Side-chain changes in a minibinder against a Sphingopyxis flava polyketide cyclase

The target was the polyketide cyclase / dehydrase and lipid transport protein of Sphingopyxis flava.

Target sequence: MEPIVPPPSQQTVSRTFDTCRANTVQIVNGSIGITPIVPLALSGDGHERALAIADSAEMAVWRLNHGQAPMIKGAHLQLVYAEGEAEIQGICSWEILVPLGDAEVTVEYAIRFRPGWNLIRNRIVDFIESWSGAYQETYMIIDTVGVLPEDVAWFSQ

Starting binder sequence: LKKYHISSKDFDKLMEILDDYPKTGDDFEELVEELKKVFKDKEEFFEVIKDSGGNIYEIAAIIKAPD

Predicted structure:
Amino acid sequence: MEPIVPPPSQQTVSRTFDTCRANTVQIVNGSIGITPIVPLALSGDGHERALAIADSAEMAVWRLNHGQAPMIKGAHLQLVYAEGEAEIQGICSWEILVPLGDAEVTVEYAIRFRPGWNLIRNRIVDFIESWSGAYQETYMIIDTVGVLPEDVAWFSQ
Amino acid sequence: LKKYHISSKDFDKLMEILDDYPKTGDDFEELVEELKKVFKDKEEFFEVIKDSGGNIYEIAAIIKAPD
């Protein structure tokens, strides 16, 4: 039986994070690959369950339903394997059209990848309802954390 | 919805073990069994980790970007 080794990543820091049209976000070592290595499966070969890392059950429900539940302020977290050191720093803002006119969306990045597993936190600071039942984040902070926050738990369906 | 709390200390130990995972050459199922031995009160949690895979949420989900 061959050992389980992560495949070479086809997803890089730049392909993931170099999306800000304003020149306000700096990326260091954008060619570094990032990938998960743990298979997504539930009891055999199906994908019947997902795992959410969040600071509340409501945030976890929102994540586990792919954003189909009412949005809530709070944090959700993800584990990301990095093949080397990389950094994403800066603030990106842009405008979106909603029924009542323009709204501004802001994302703050403070990500420093280290070789190995990294814990990435996405804090939803603010959001709007763009139309009935549809929500859009308007302020997010995305950073790496070195210590698992005490108010964070792991949730499964 | 099932909830699993992992202390910061246990999380640090988990991450240290996972960082060495490719170097040992052990298969994933053996890794899970070793984790269960180290964290005896969290067996169900590690079965969920095994079943959910490491790609819990697409990496793109940690980024919002303009179109």
């Amino acid at each position: 039986m061959e050992p389980i080794v992560p495949p070479p990543s086809q997803q890089t820091v730049s392909r993931t994070f170099d999306t800000c049209r304003a020149n306000t976000v700096q990326i260091v070592n954008g060619s570094i690959g990032i990938t998960p290595i743990v298979p997504l499966a539930l009891s055999g070969d199906g994908h019947e369950r997902a795992l959410a890392i969040a600071d509340s059950a409501e945030m976890a429900v929102w994540r586990l339903n792919h954003g189909q539940a009412p949005m809530i302020k709070g944090a959700h977290l993800q584990l990301v394997y990095a093949e080397g050191e990389a950094e994403i720093q800066g603030i990106c803002s842009w405008e979106i059209l909603v029924p009542l006119g323009d709204a501004e969306v802001t994302v703050e990045y403070a990500i420093r990848f280290r070789p190995g597993w990294n814990l990435i936190r996405n804090r939803i600071v603010d959001f709007i309802e763009s139309w009935s039942g549809a929500y859009q984040e308007t302020y997010m902070i995305i950073d790496t954390v070195g210590v698992l926050p005490e108010d964070v738990a792991w949730f499964s369906q | 919805l099932k909830k699993y709390h992992i202390s910061s200390k246990d999380f640090d130990k988990l991450m240290e073990i996972l960082d060495d995972y490719p170097k040992t050459g052990d298969d994933f199922e053996e890794l899970v069994e070793e984790l269960k031995k180290v964290f005896k009160d969290k067996e169900e949690f590690f079965e969920v980790i095994k079943d959910s895979g490491g790609n819990i949420y697409e990496i793109a989900a940690i980024i919002k970007a303009p179109d």

All structures and binding outcomes described here are computed predictions, with no affinity measurements behind them.

Trial 1. The binder received L14M in helix 1 and S52Q and N55Q in helix 3. The starting design had no reliable pose from which to read the old contacts. Together the mutations were predicted to favor binding, and the variant became the template, the running best on which the next trial was built. Binder M14 lay against target W154, while Q52 and Q55 hydrogen-bonded to the backbone of target R49 and V38, respectively. Glutamine's longer reach may have allowed these bonds.

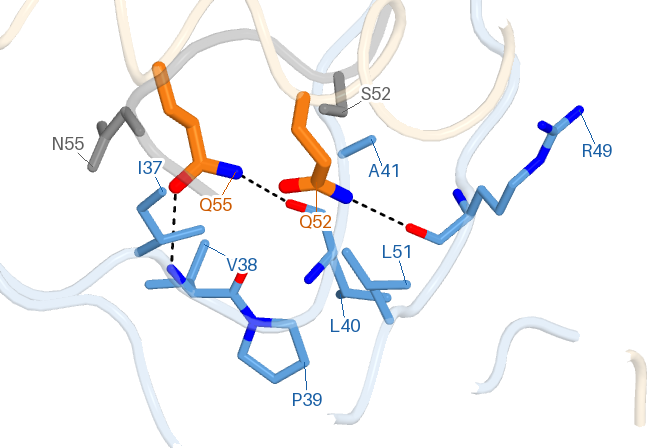
S52Q and N55Q near target V38, R49 and L51, with the old binder laid onto the new pose (old side chains gray, new ones orange, target residues blue). Only one of the repeated predictions is pictured each time, with dashes for its possible hydrogen bonds; a bond that most other predictions lack is treated as absent in the text.

Trial 2. D26E altered a loop residue with no steady target contact. In helix 3, E47V replaced a residue that grazed target R49, and Q52E one bonded to that arginine's backbone. With these mutations, the modelled binder appeared to bind less tightly, and the template was kept. In a different pose, binder E26 brushed target I4, V47 had no lasting contact, and E52 lay near target E2. Glutamate lacks glutamine's hydrogen-bond donor, and the neighboring like charges may have added a penalty.

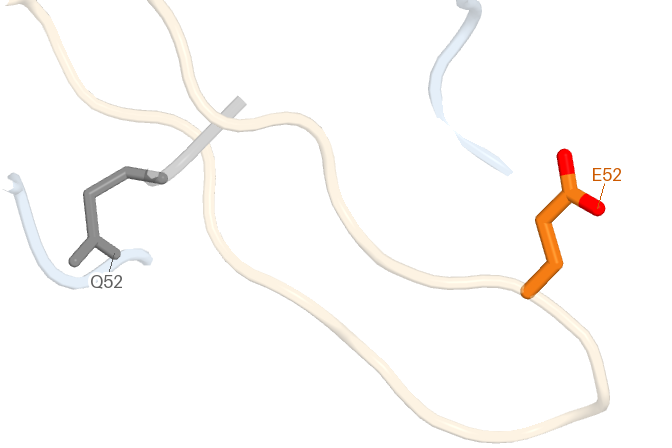
Q52E, with the old binder laid onto the new pose and no target residue near enough to draw.

Trial 3. L1T changed the binder's first residue, which rested on target V61 and F155, and K3W changed a strand residue lying against target A153 and F155. A61F replaced a helix 3 residue without steady contact. The binder was now predicted to bind far less readily, and the variant was set aside. No reliable pose emerged. Threonine may have covered the nonpolar patch poorly, or either new aromatic side chain may have been too bulky.

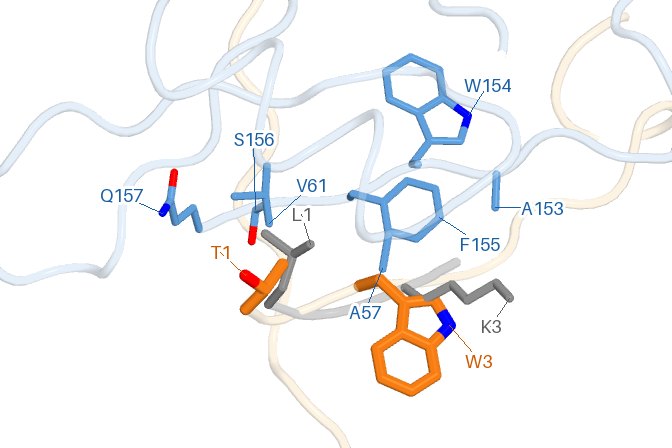
L1T and K3W beside target V61, A153 and F155.

Trial 4. L18F alone changed a helix 1 leucine that sat against target W117. The mutation was predicted to be favorable for binding and was carried forward. Binder F18 kept the same partner, probably offering the tryptophan a broader, flatter surface. Elsewhere, binder Q55 settled against target V38, while binder F11 and V48 lost their contacts with target L79 and R49, respectively.

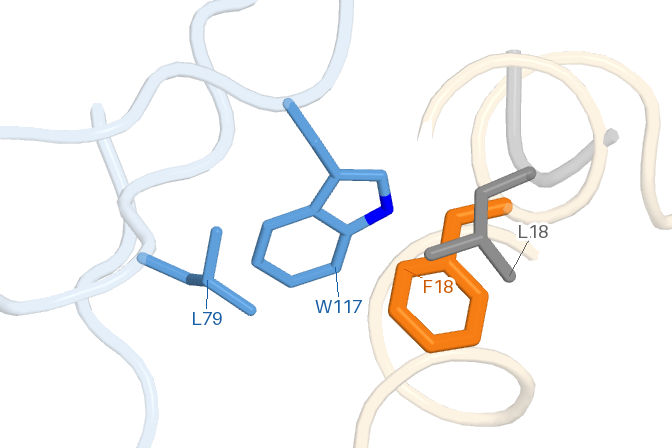
L18F with target L79 and W117.

Trial 5. D12V and M14V altered helix 1 residues that grazed target G146 and lay against target W154, respectively. G54W altered a helix 3 position with no steady contact. With all three, the binder was expected to bind far less tightly, so the template stood. The variant could not be placed reliably. Valine is shorter than methionine and less suited to helices, and tryptophan needs much more room than glycine, so several causes were plausible.

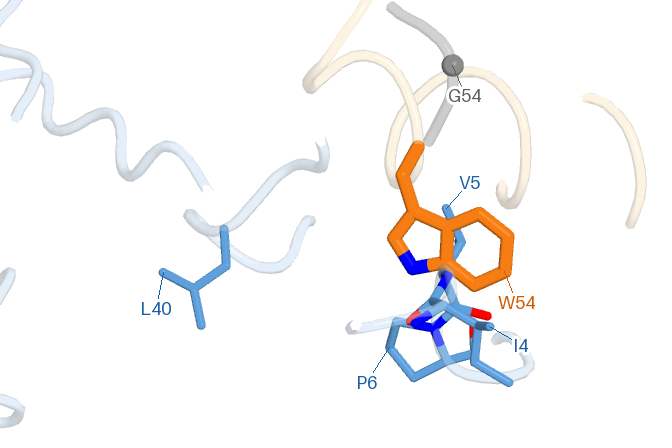
G54W near target I4, V5, P6 and L40, with the variant laid onto the earlier design's pose.

Trial 6. I49M, D51R and Q55V all fell in helix 3. Binder I49 had contacted target W154, D51 had formed a salt bridge with target R49, and Q55 had touched target V5, I37 and V38, bonding to the last one's backbone. The variant was predicted to bind less readily and was dropped. The pose shifted, leaving binder M49 just touching target L51, and R51 and V55 without steady partners. Valine's side chain cannot hydrogen-bond, and arginine would tend to repel target R49, so both may have contributed.

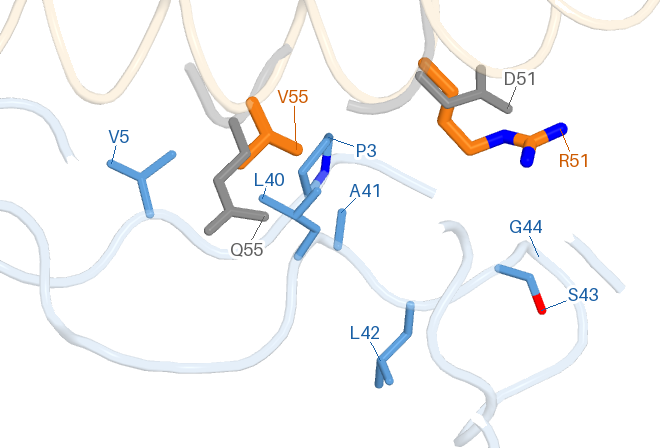
Q55V and D51R near target V5, L40, L42 and S43.

Trial 7. K3E reversed the charge of the strand residue lying on target A153 and F155, and I62Y enlarged a helix 3 residue touching target P8. The pair was favorable for predicted binding and entered the template. Both residues kept their partners, and binder H5 gained contact with target A153. A tyrosine ring can stack well on proline, but the contacts did not reveal which mutation mattered.

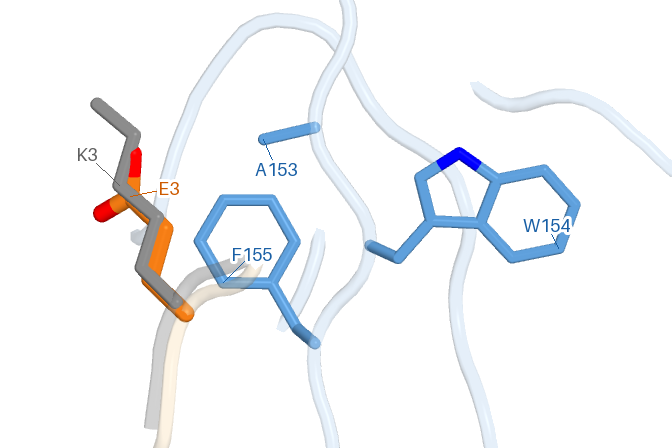
K3E alongside target A153, W154 and F155.

Trial 8. L1M replaced the leucine touching target A60, V61, L64, F155 and Q157. A60P replaced the binder's own A60, which grazed target Y81 from helix 3. With both, the modelled binder appeared to bind far less tightly, and neither was adopted. Binder M1 kept all those partners except Q157, and P60 met target W117. The pose shifted, however, and binder H5, I6 and M15 lost contact with target A153, L148 and W117, respectively. Proline, which disrupts helical hydrogen bonding, was the likelier cause.

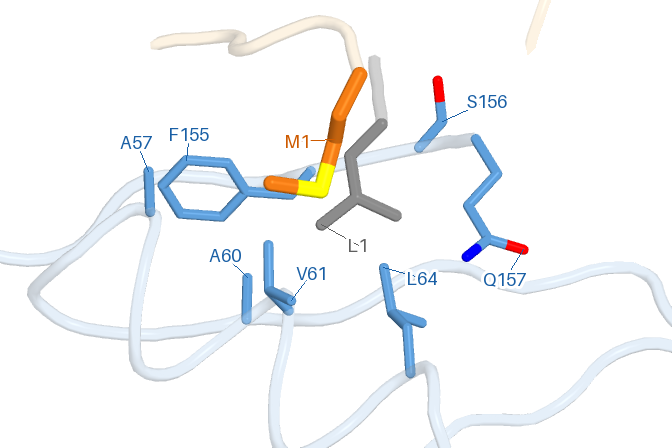
L1M among target A60, V61, L64 and F155.

Trial 9. F28Y changed a helix 2 residue with no steady target contact. In helix 3, V48A shortened a side chain resting on target L51 and S156, and D51P replaced the salt-bridge partner of target R49. Binding was predicted to occur less readily, and the template was retained. Binder Y28 brushed target E2, A48 only grazed the valine's partners, and P51 lay against target L40. Thinner packing and a proline within the helix could each have been costly.

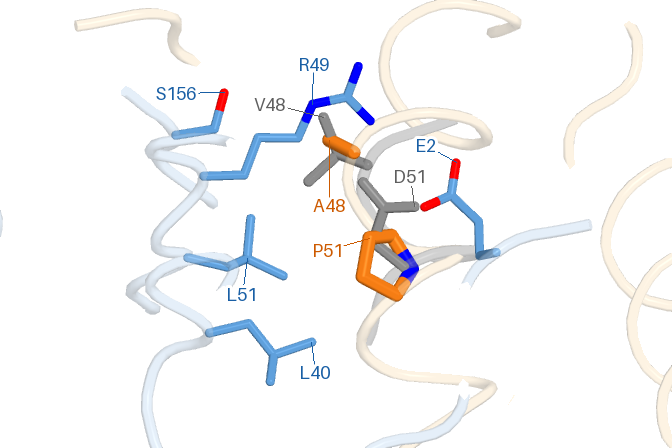
D51P and V48A with target L40, R49, L51 and S156.

Trial 10. Y4F removed the hydroxyl from a strand residue that lay against target W154 and paired with it through a backbone hydrogen bond. D51P and A60P again replaced the residues bridging to target R49 and grazing target Y81. The set was computed to be unfavorable for binding and was not kept. Binder F4 preserved both interactions, but P51 had no steady partner and P60 only brushed target V38. In the shifted pose, binder F18 and I56 left target W117, possibly because the prolines distorted helix 3.

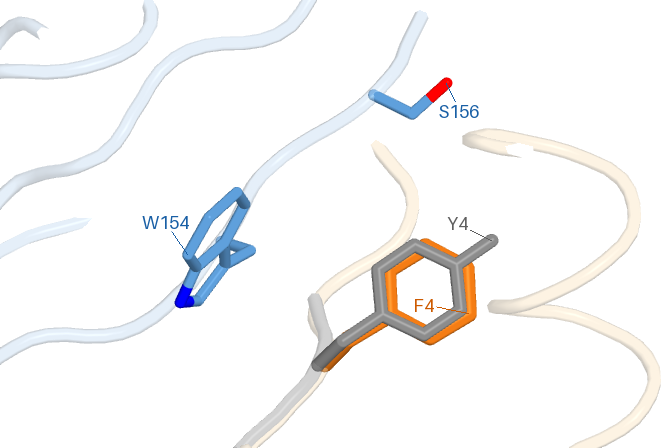
Y4F next to target W154 and S156.

Trial 11. L1M and Y4F were combined with I59V. Binder L1 had covered the patch around target V61 and F155, Y4 had paired with target W154, and I59 in helix 3 had touched target P8, T35, Y81 and W117. The modelled binder appeared to bind about as tightly, and the template was unchanged. Binder F4 and V59 kept their partners, while M1 retained target A60, V61 and F155. This tolerance pointed further toward the prolines as the problem in trials 8 and 10.

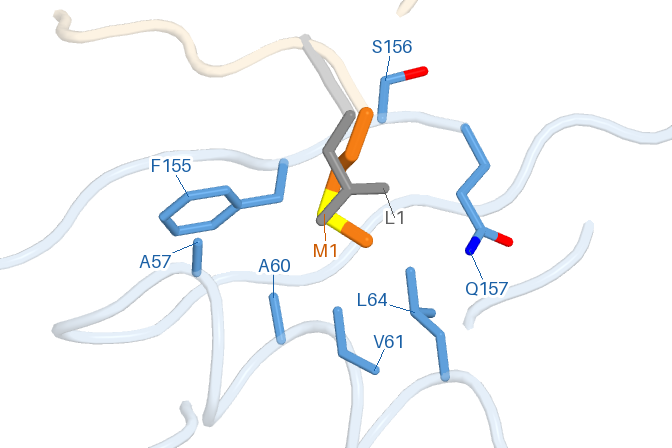
L1M facing target A60, V61 and F155.

Trial 12. E3D shortened the strand residue on target A153 and F155. In helix 1, F11I replaced a ring contacting target L119, L148 and W154, and F18L replaced the ring on target W117. The variant was predicted to bind far less readily and was discarded. It had no dependable pose. Reversing the gain of trial 4 probably contributed, and isoleucine may have underfilled the nonpolar site around binder position 11.

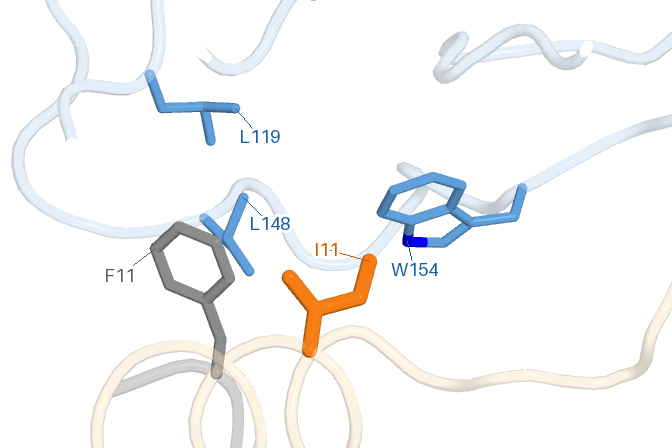
F11I with target L119, L148 and W154.

Trial 13. K2Y altered a strand residue whose backbone bonded to that of target S156. F11V replaced the ring on target L119, L148 and W154, and I63T a helix 3 residue against target Y81 and E83. The combination was predicted to be strongly unfavorable for binding, and the template remained. No pose was reliable. A second large loss with a smaller, branched residue at binder position 11 suggested a need for the ring, although neither trial isolated it.

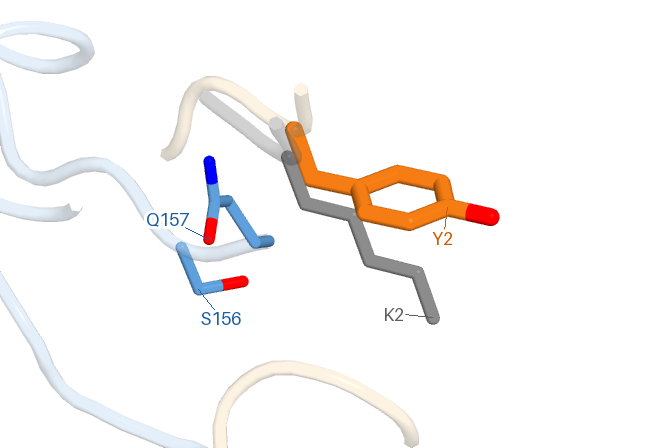
K2Y beside target S156 and Q157.

Trial 14. D19N changed a helix 1 residue that formed a salt bridge with target R114 and bonded to the backbone of target W117. In helix 3, D51L replaced the partner of target R49, and K64R a residue grazing target Y81. With these, the binder was expected to bind about as tightly, so the template stayed. Binder N19 kept the backbone bond and also lay against W117, L51 met target L42 and S43, and R64 still grazed Y81. Both salt bridges thus seemed dispensable, perhaps because new packing compensated.

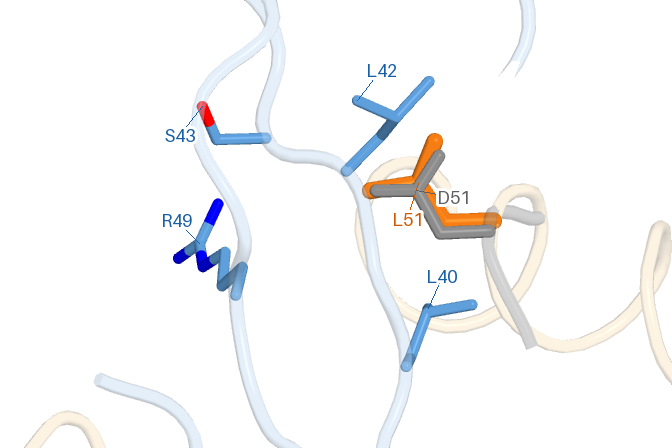
D51L near target L40, L42, S43 and R49.

Trial 15. H5F changed a strand residue on target A153, and S7I a loop residue just touching target L148. M15L changed a helix 1 residue contacting target L79, W117 and N118. The resulting binder was predicted to bind far less readily and was not pursued. Without a dependable pose the cause was unclear, although branched leucine may not have fitted where flexible methionine had.

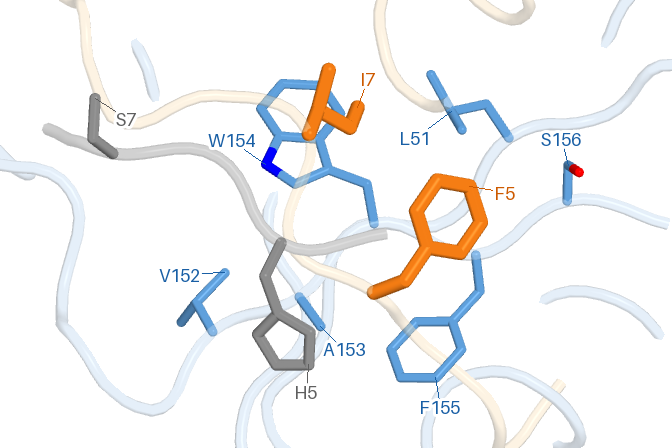
H5F and S7I near target V152, A153 and W154, with the variant laid onto the earlier design's pose.

Trial 16. L1H replaced the leucine on target A60, V61, L64, F155 and Q157. E3Q neutralized the residue on target A153 and F155, and S7T enlarged the one grazing target L148. These mutations were strongly unfavorable for computed binding, and the template was kept. Binder Q3 and T7 retained their contacts, but H1 touched only target S156 and Q157. Its departure from the nonpolar patch was the likeliest cause, consistent with the result for threonine in trial 3.

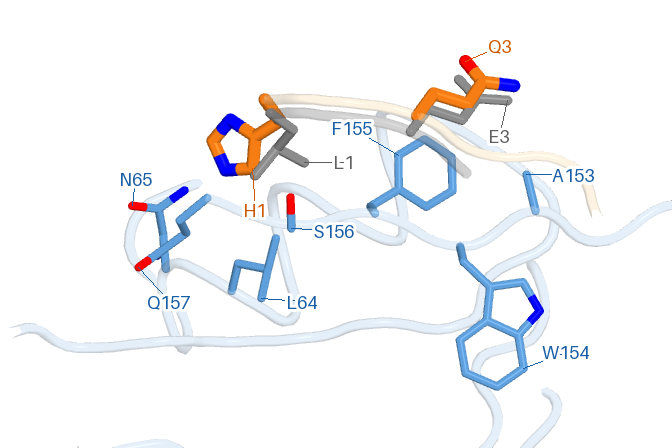
L1H and E3Q near target L64, A153, F155, S156 and Q157.

Trial 17. Y4W alone enlarged the strand residue that lay against target W154 and bonded to its backbone. With this mutation, the modelled binder appeared to bind less tightly, and tyrosine was retained. The backbone bond survived, but the side-chain packing was lost. The larger indole apparently could not sit where the single ring of tyrosine or phenylalanine did.

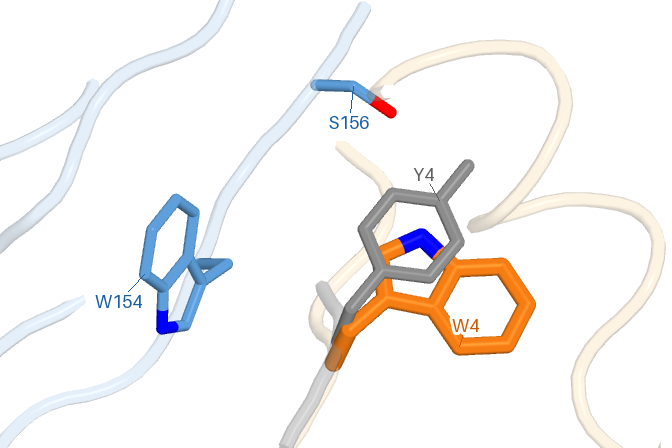
Y4W next to target W154 and S156.

Trial 18. L1M again replaced the leucine around target V61 and F155, and D19N the aspartate bonded to target R114 and W117. I56A shortened a helix 3 residue touching target I37 and W117. The binder was now predicted to bind more readily, and all three were adopted. Binder M1 held every earlier partner except L64, N19 kept its backbone bond and lay against W117, and A56 touched only W117. Binder F11 and F18 both gained contact with target L79. The smaller alanine may have let helix 1 settle closer, but it was never tested alone.

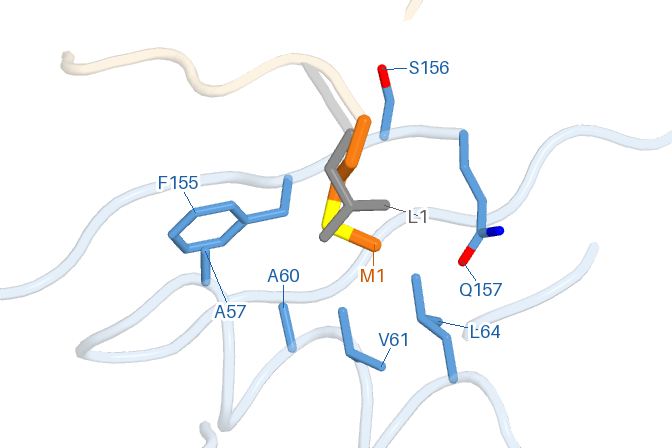
L1M with target A60, V61, F155 and Q157.

The design from trial 18 was the best overall, with a confidently modelled interface and far better predicted binding than the start. It carried L1M, K3E, L14M, L18F, D19N, S52Q, N55Q, I56A and I62Y.

Final binder sequence: MKEYHISSKDFDKMMEIFNDYPKTGDDFEELVEELKKVFKDKEEFFEVIKDQGGQAYEIAAYIKAPD

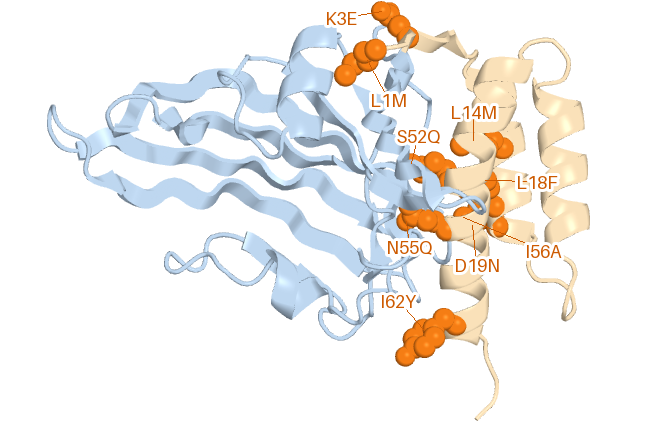
The whole final complex, with the target pale blue, the binder pale orange and side chains differing from the start shown as orange spheres.

The predictions favored a binder strand paired through the backbones of K2 and Y4 with target S156 and W154. They favored leucine or methionine at binder position 1, against target V61 and F155, and a single aromatic ring at position 4. Target W154 was further enclosed by binder I6, F11, M14, F45 and I49. Around target L79 and W117, the preferred helix 1 offered phenylalanines at 11 and 18, methionine at 15, and asparagine or aspartate at 19 to bond with the target backbone.

In helix 3, the favored design had glutamines at 52 and 55, the latter bonded to the backbone of target V38, and alanine at 56. Isoleucine or valine suited position 59, and tyrosine at 62 lay on target P8 and bonded to target Q10. The salt bridges to target R49 and R114 appeared optional.

The predictions argued against tryptophan at binder position 4. Less certainly, since these came with other mutations, they disfavored polar residues at 1, smaller branched residues at 11, arginine at 51, glutamate at 52, valine at 55 and proline within helix 3.